The target is prefoldin subunit 1 from the Fusarium fujikuroi species complex.

Target sequence: MSIPNEALQKLVREIESQALVAQQQIGLARTQMTSKQREQRLVKLTLSEMASLPQDAVVYEGVGKMFVSLPVDSLRQKLENQTQTLEGEVDKLSQRLLYLETTHKNSREHIEQMLRAK

Starting minibinder sequence: QEELLFLFFDDESDDPEDWLDEFAELLRKELGEGGEEEADEAAKRLRRLVKAFAAEDGDDEDAIKSAYRFLSRQPVIVLIPADEARRARRRAQ

Co-folded model of the target and the binder:
């Protein structure tokens, strides 16, 4: 049984629109994950630089366009907590990305099967 | 006790070295006379941190500029060795 050309063209456009939305969601998730990984890398580098400081060191943390001083132990604890939070956020984004990529692949394969079965 | 150090980052600069030089000059002004060695050492540590961070994004000019723009919007840690006697001398001046 044949499908009218207009109905087939409309179906193809709807499927292509859904694929575009999926690609946009994949792009957003990748951008968010990259940003979190860069932030995580900065925290790790800062902790590495702090390891060579005396225990009585004064450190400044940037807050907007100003710096606030605090004890090195307080900043170390804050950065260690931030590392754990960032690891969890990267893991969640990685799992979301895997889900989006798998769903997009399965949708594309379904479209190809529909087009072949014509 | 926490102390407030008020510095401005000038993010209008497109050159990362000018950005770092401006920060170092602002730090020298905040620490004052007698604190120049601490300011220079802190600026050197910040340069090392910034360069290490930027290098992981690649070595072309666009990747380096992108890394510096990201850092200019993040909390930047300035590492200054504590010396209460030096601070007392600076405040007395």
């Amino acid at each position: 049984m044949s499908i009218p050309n207009e109905a087939l063209q409309k179906l193809v456009r709807e499927i292509e629109s859904q694929a575009l939305v999926a690609q946009q969601q994949i792009g957003l998730a990748r951008t968010q994950m990259t940003s979190k990984q860069r932030e995580q890398r900065l925290v790790k580098l800062t902790l590495s630089e702090m390891a060579s400081l005396p225990q009585d060191a004064v450190v400044y943390e940037g807050v907007g366009k100003m710096f606030v001083s605090l004890p090195v132990d307080s900043l170390r604890q804050k950065l260690e907590n931030q590392t754990q939070t960032l690891e969890g956020e990267v893991d969640k984004l990685s799992q979301r990305l895997l889900y989006l990529e798998t769903t997009h692949k399965n949708s594309r394969e379904h479209i190809e099967q529909m087009l072949r079965a014509k | 006790q926490e102390e407030l150090l008020f510095l401005f980052f000038d993010d209008e600069s497109d050159d990362p070295e000018d950005w770092l030089d401006e920060f170092a000059e602002l730090l020298r002004k905040e620490l004052g006379e007698g604190g120049e060695e601490e300011a220079d050492e802190a600026a050197k540590r910040l340069r090392r941190l910034v360069k290490a961070f930027a290098a992981e994004d690649g070595d072309d000019e666009d990747a380096i500029k992108s890394a510096y723009r990201f850092l200019s919007r993040q909390p930047v840690i300035v590492l200054i060795p504590a010396d209460e006697a030096r601070r007392a001398r600076r405040r007395a001046q």

Every structure and binding effect described here was computed, and none was measured.

## Mutant 1: V78L

The binder's Val78, in its second strand, made a backbone hydrogen bond with the target's Tyr60 and packed on Phe67. From the prediction, it seemed that V78L left affinity higher, and this mutant became the incumbent. Leucine kept those contacts and also packed against Tyr60. Its extra reach probably let it lie against both aromatic rings.

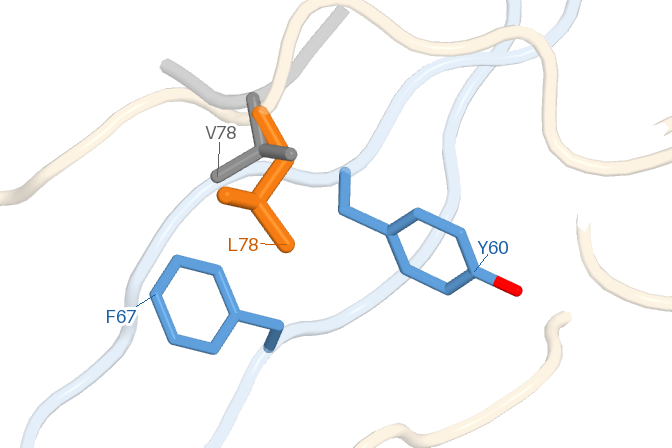
V78L beside the target's Tyr60 and Phe67, with the old side chain gray, the new one orange and target residues blue. Here and below, any dashes link polar atoms that lie close in one sampled model; the discussion ignores those that don't recur across predictions.

## Mutant 2: L7Y/F70E

The binder's loop residue Leu7 rested on the target's Phe67, while Phe70, in its third helix, lay against the target's Arg38 and Glu39. For the binder carrying L7Y/F70E, predicted association was disfavored relative to the incumbent.

Tyr7 touched the target from Lys65 to Phe67, and Glu70 formed a salt bridge with Arg38, but the binder's Ser66 and Gln74 lost their holds on Arg38 and Leu42. A charge pair may have been a poor trade for ring packing, though either mutation could have been responsible.

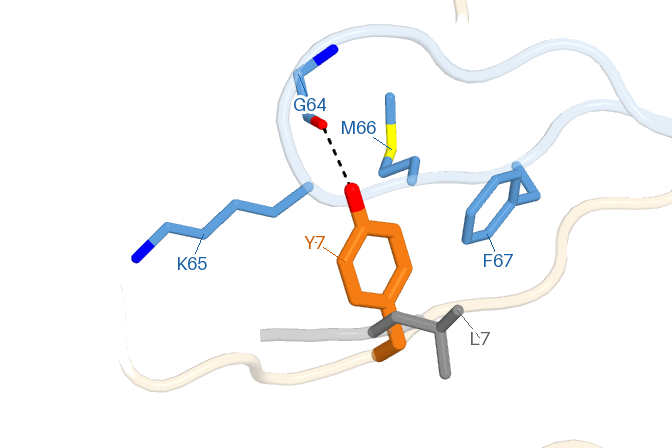
L7Y beside the target's Gly64, Lys65, Met66 and Phe67.

## Mutant 3: I80S

Ile80, in the binder's second strand, only grazed the target's Val58, Val59 and Tyr60 in this model. I'd call I80S a predicted loser for binding. Serine did pack on Tyr60, so the local contacts hardly explained the result. The binder's Glu3 lost its hydrogen bond to Tyr60, however, and isoleucine's greater preference for strands may have mattered.

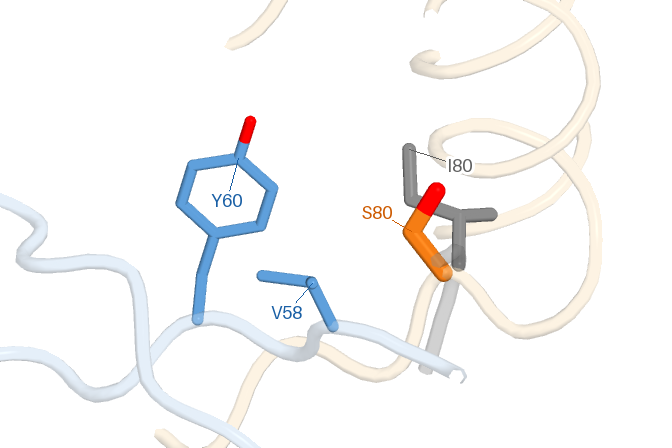
I80S beside the target's Val58 and Tyr60.

## Mutant 4: P81A/R89F

Pro81, just past that strand, brushed the target's Leu53, Ala57 and Val58, and Arg89, in the binder's fourth helix, had no lasting target contact. P81A/R89F was predicted to be affinity-reducing.

The binder shifted on the target, with Ala81 reaching Tyr60 and Phe89 still finding no steady partner. Some packing was gained, but hydrogen bonds to the target's Tyr60 and Arg38 disappeared. Proline's rigidity may have helped set the original position, although the pair left this uncertain.

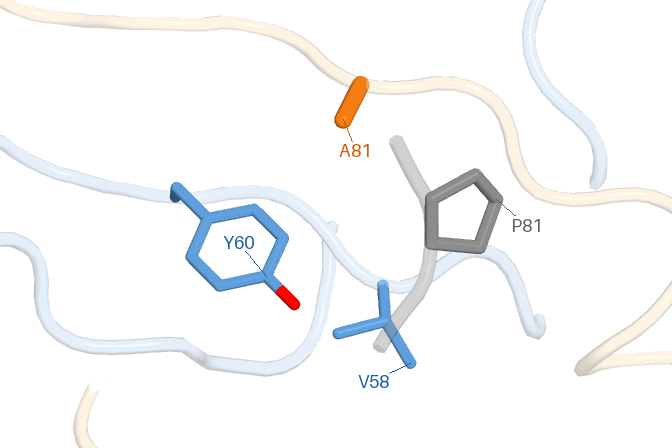
P81A beside the target's Val58 and Tyr60, with the old binder laid onto the new pose.

## Mutant 5: L49I/A67N

Leu49, in the binder's second helix, sat against the target's helical Leu42, Leu45 and Thr46. Ala67, in the third helix, scarcely reached the target's Arg38. The L49I/A67N variant's predicted binding outperformed the incumbent's, and both mutations were carried forward.

Ile49 traded contact with Leu42 for the target's Glu49, on which the binder's Arg45 and Arg48 now also packed. Asn67 hydrogen-bonded to the target's Arg38 and Arg41, as an amide oxygen can and a methyl group cannot. Either change could have outweighed the loss of a salt bridge from the binder's Asp57 to Arg38.

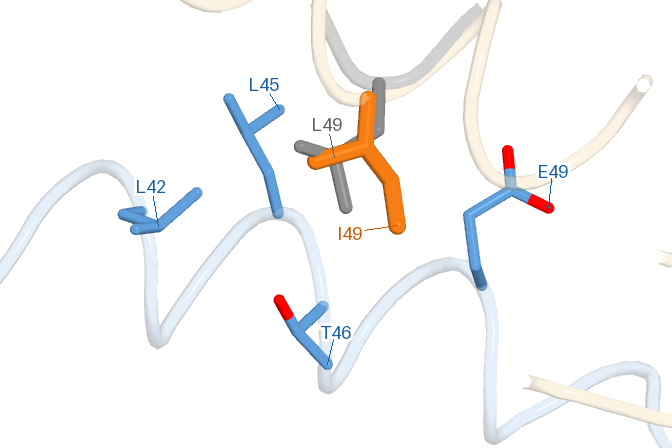
L49I beside the target's Leu42, Leu45, Thr46 and Glu49.

## Mutant 6: F70Y

The binder's Phe70 lay against the target's Arg38 and Glu39. In silico, the F70Y variant's affinity was on par with that of the incumbent, which stayed in place. Tyrosine packed on Arg38 but no longer on Glu39. A ring against the arginine was probably what counted, with the hydroxyl adding no evident benefit.

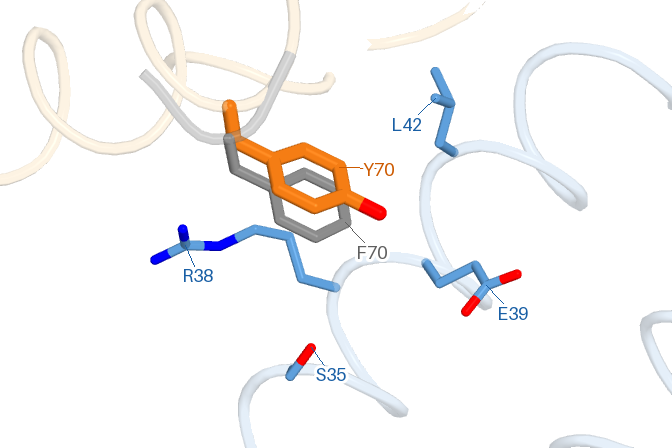
F70Y beside the target's Ser35, Arg38, Glu39 and Leu42.

## Mutant 7: P81F

The binder's Pro81 made only glancing contact with the target's Ala57 and Val58. It seemed that P81F left modelled affinity lower. Phenylalanine reached the target's Pro54, and the binder's Glu56 gained a salt bridge to Arg41, but its Val76 came off the target's Phe67, as it had with P81A/R89F. With small and large replacements both in losing mutants, proline's backbone constraint looked more useful than added contact.

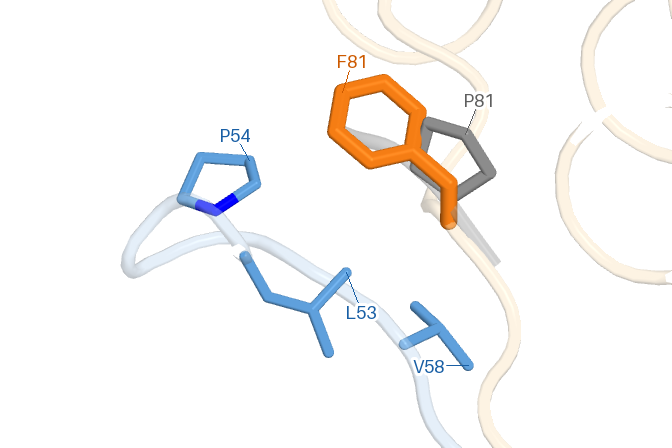
P81F beside the target's Leu53, Pro54 and Val58.

## Mutant 8: E56L/F70E

Glu56, in the binder's second helix, leaned on the target's Arg41, and Phe70 covered Arg38 and Glu39. With E56L/F70E, computed association was less favorable than for the incumbent.

Leu56 still packed on Arg41, but Glu70 merely skimmed the target's Ser35, and the binder's Phe53 and Asn67 both lost contact with Arg41. Removing the ring was a plausible cause, as was removing a negative charge beside an arginine.

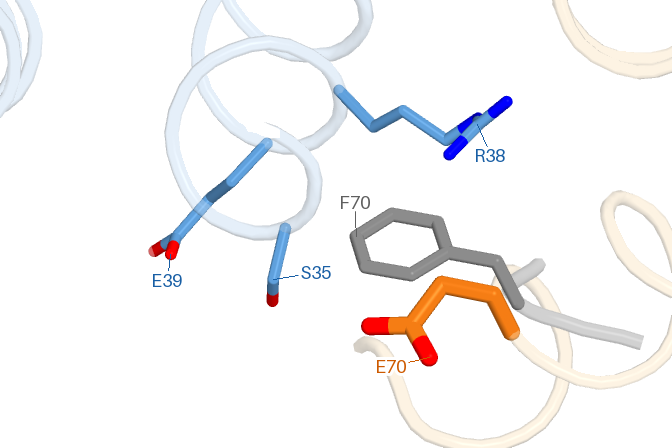
F70E beside the target's Ser35, Arg38 and Glu39.

## Mutant 9: R45M/I80E

Arg45, in the binder's second helix, formed a salt bridge with the target's Glu49, hydrogen-bonded to Ser52 and packed on Leu53. The binder's Ile80 paired with the backbone of the target's Val58 and packed on Tyr60. I'd call R45M/I80E a heavy loser for predicted binding.

The mutant could not be placed reliably on the target, so its contacts were unknown. Methionine cannot reproduce arginine's polar bonds, and glutamate would bring a charge to a largely hydrophobic surface. Either or both could have done the damage.

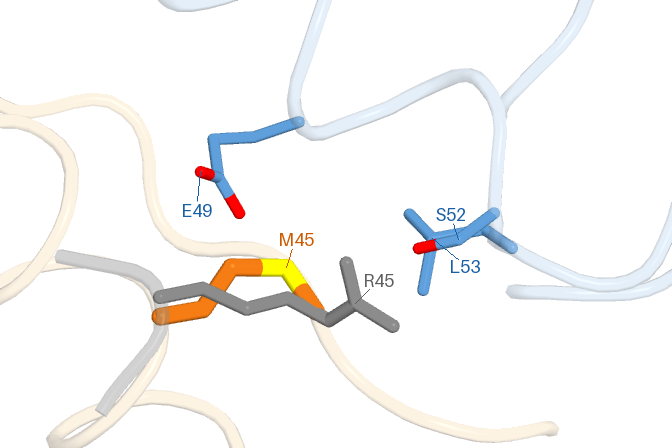
R45M with the target's Glu49, Ser52 and Leu53.

## Mutant 10: E2P/F70E

Glu2, near the binder's N-terminus, packed on the target's Val68, and Phe70 on Arg38 and Glu39. The prediction marked E2P/F70E as affinity-reducing. Pro2 only brushed Val68 and Ser69, Glu70 again just skimmed Ser35, and the binder's Asn67 lost its bond to the target's Arg41. F70E had now fared worse with three different partners, which cast suspicion on it without isolating it.

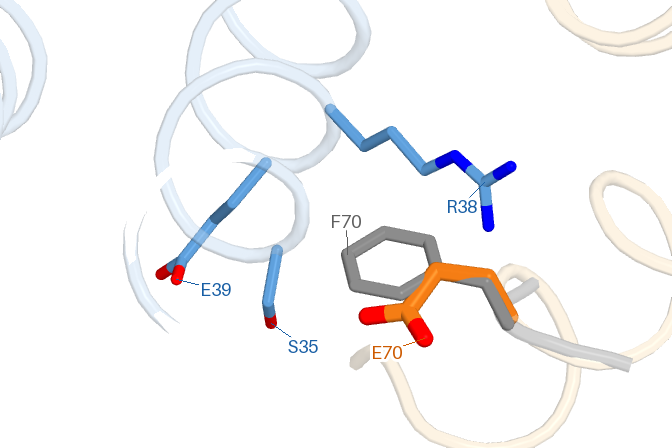
F70E, from the E2P/F70E mutant, beside the target's Ser35, Arg38 and Glu39.

## Mutant 11: D57Q/I80G

The binder's loop residue Asp57 held a salt bridge to the target's Arg41, while Ile80 bonded to the Val58 backbone and packed on Tyr60. The D57Q/I80G variant underperformed the incumbent in predicted binding.

Gln57 and Gly80 were left with only faint contact to Arg41 and Val58, respectively. Neutral glutamine cannot form a salt bridge, and flexible glycine tends to loosen strands, so both were plausible contributors.

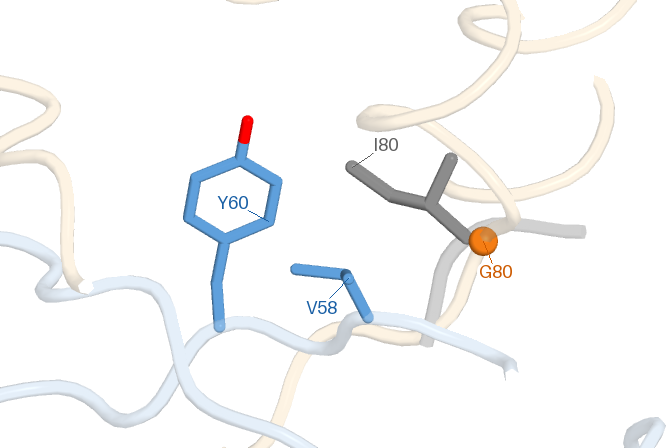
I80G beside the target's Val58 and Tyr60.

## Mutant 12: N67Q

The binder's Asn67 hydrogen-bonded to the target's Arg38 and Arg41. In silico, the N67Q variant's affinity declined relative to the incumbent. Glutamine offered the same amide one carbon further out, yet it hardly touched Arg38 and made neither bond. The site apparently needed that group at asparagine's length.

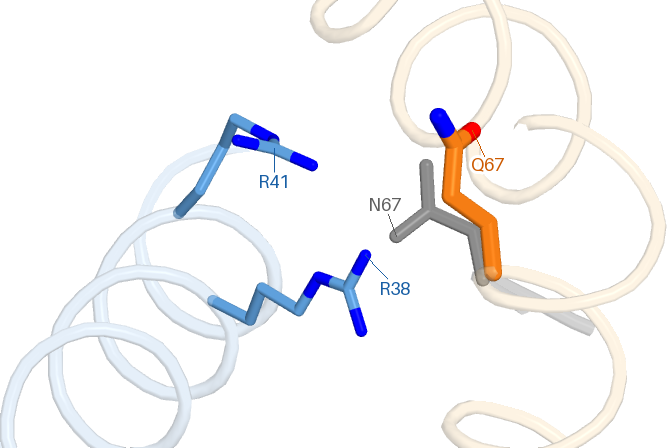
N67Q beside the target's Arg38 and Arg41.

## Mutant 13: F70Q

This time the binder's Phe70, which packed on the target's Arg38 and Glu39, was swapped alone for glutamine. F70Q appeared to leave predicted affinity lower.

Gln70 scarcely met Arg38, and the binder's Asn67 lost its bond to Arg41, although Asp57 regained its salt bridge to Arg38. Since tyrosine was tolerated, whereas glutamine and every glutamate-bearing mutant fell behind, a flat aromatic face seemed to be what this position required.

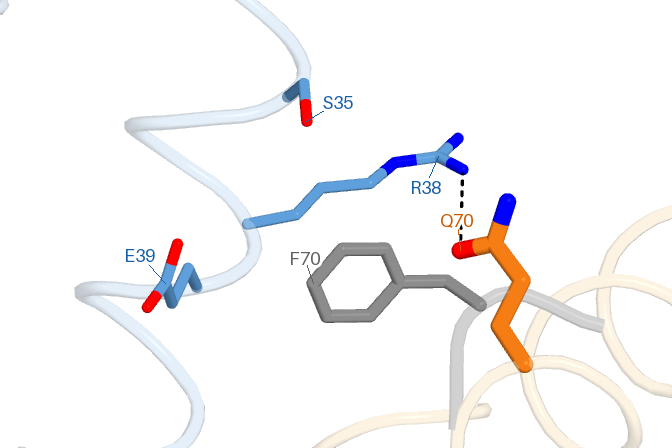
F70Q beside the target's Ser35, Arg38 and Glu39.

## Mutant 14: L5Q/P75M

Leu5, in the binder's first strand, packed on the target's Tyr60 and bonded to the backbone of Phe67. The binder's loop residue Pro75 lightly touched the target's Gly62. For the binder carrying L5Q/P75M, modelled association was disfavored against the incumbent.

Gln5 lost both the packing and the backbone bond, while Met75 stayed as peripheral as proline had been. That suggested a polar residue suited position 5 poorly, though an effect of removing the proline could not be excluded.

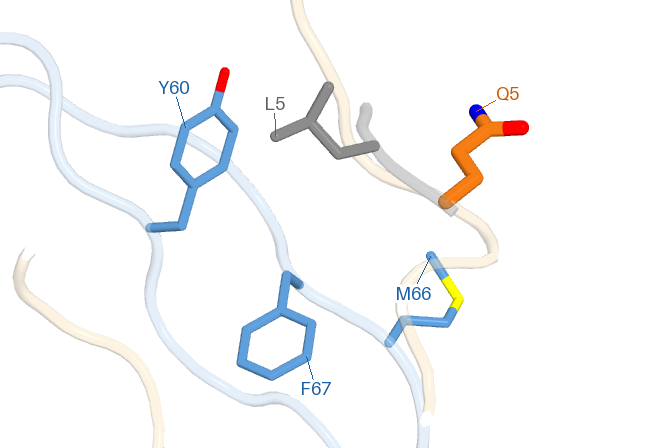
L5Q beside the target's Tyr60, Met66 and Phe67.

## Mutant 15: L4V/F8D

Leu4, in the binder's first strand, packed on the target's Val68, and Phe8, in the following loop, lay on the target's Lys65. I'd call L4V/F8D a predicted winner for binding, and it became the incumbent.

Val4 touched the target only lightly, but Asp8 formed a salt bridge with Lys65. The binder's Phe6 and Asp11 also gained contact with that lysine, and Phe9 with the target's Phe67. Charge pairing may have drawn the loop in, though valine's liking for strands could also have helped.

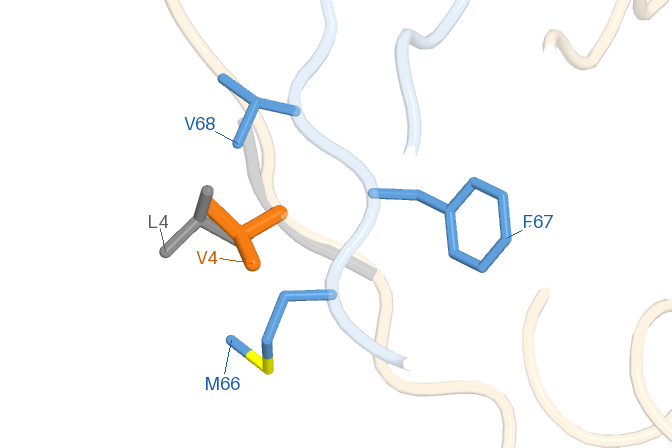
L4V beside the target's Met66, Phe67 and Val68.

## Mutant 16: F53L/V76T

Phe53, in the binder's second helix, nestled among the target's Arg38, Arg41, Leu42 and Leu45. The binder's loop residue Val76 bonded to the backbone of the target's Gly62 and packed on Phe67. F53L/V76T came out as affinity-reducing in the prediction.

Thr76 preserved valine's contacts, but Leu53 no longer reached Arg38, and the binder's Asn67 lost its bond to that arginine. Leucine probably filled the site less well, although threonine's polarity beside Phe67 may have cost something too.

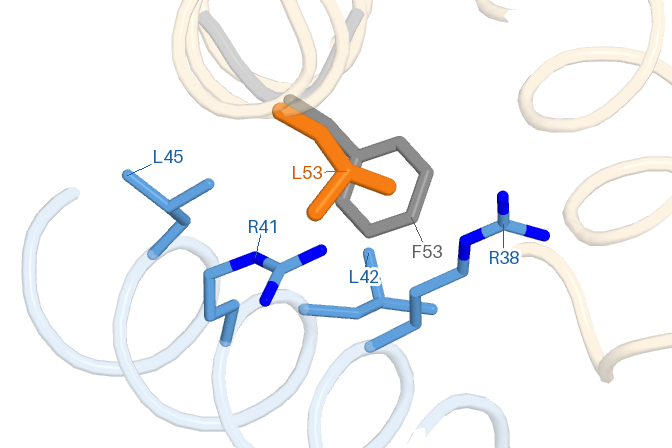
F53L beside the target's Arg38, Arg41, Leu42 and Leu45.

## Mutant 17: F53R

The binder's Phe53, bedded against the target's Arg38, Arg41, Leu42 and Leu45, was now changed alone. The F53R variant's predicted binding fell far short of the incumbent's.

Arginine hydrogen-bonded to the backbone of Arg38, but it put a positive charge close to that residue's own and gave up packing on Leu42. The binder's Asp57 also switched its salt bridge from Arg41 to Arg38. Repulsion on top of poorer hydrophobic packing likely explained the large drop.

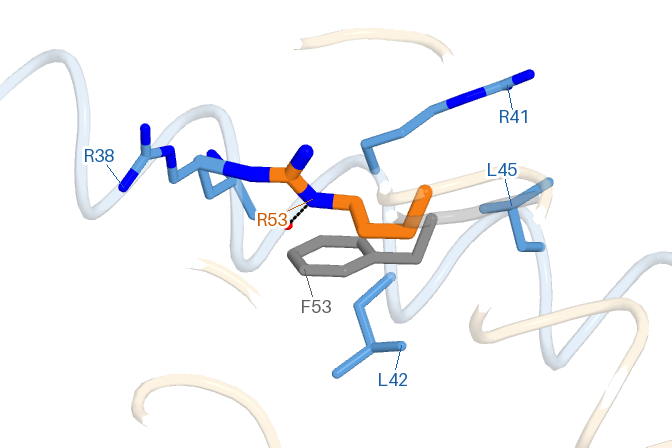
F53R beside the target's Arg38, Arg41, Leu42 and Leu45.

## Mutant 18: F9L/L78M

The binder's loop residue Phe9 packed on the target's Lys65 and Phe67, and Leu78 lay against Tyr60 and Phe67. In silico, the F9L/L78M variant's affinity dropped below the incumbent's.

Met78 retained leucine's contacts, whereas Leu9 only grazed its partners, and the binder's Phe6 and Asp11 lost packing on Met66 and Lys65, respectively. The missing ring was the more visible explanation, but methionine's flexibility might have contributed.

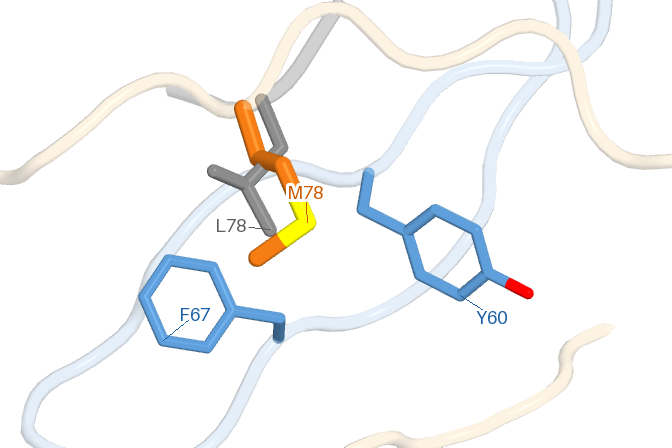
L78M beside the target's Tyr60 and Phe67.

## The final design

The best design was mutant 15, combining V78L, L49I/A67N and L4V/F8D. Its predicted binding was far better than the starting design's, and its interface was modelled with confidence.

Final sequence: QEEVLFLDFDDESDDPEDWLDEFAELLRKELGEGGEEEADEAAKRLRRIVKAFAAEDGDDEDAIKSNYRFLSRQPVILLIPADEARRARRRAQ

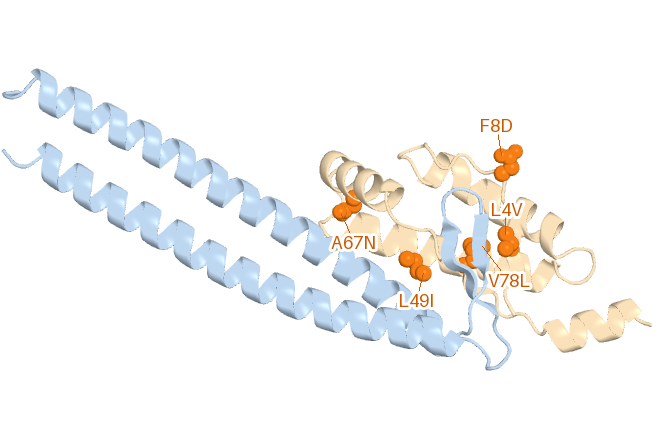
The whole final complex, with the target pale blue, the binder pale orange and side chains that differ from the start as orange spheres.

## What this target wants

Along the target's strands, the predictions favored backbone pairing backed by hydrophobic side chains. The binder's Leu5, Phe9, Leu78 and Ile80 covered the target's Tyr60 and Phe67, with Pro81 following the second strand and the acidic Asp8 meeting the target's Lys65.

Along the target's helix, they favored aromatic rings at binder positions 53 and 70 against Arg38 and its neighbors, with tyrosine acceptable at 70, and hydrophobic Ile49 against Leu45 and Thr46. Around these, the binder's short Asn67 and acidic Asp57 engaged the target's arginines, while its Arg45 paired with Glu49. Several of these preferences rested on paired mutations and so remained tentative.

The clearest things to avoid, by these predictions, were a positive charge at binder position 53, a polar side chain in place of the ring at 70, a longer amide at 67, a small or polar residue at 80, and replacement of Pro81.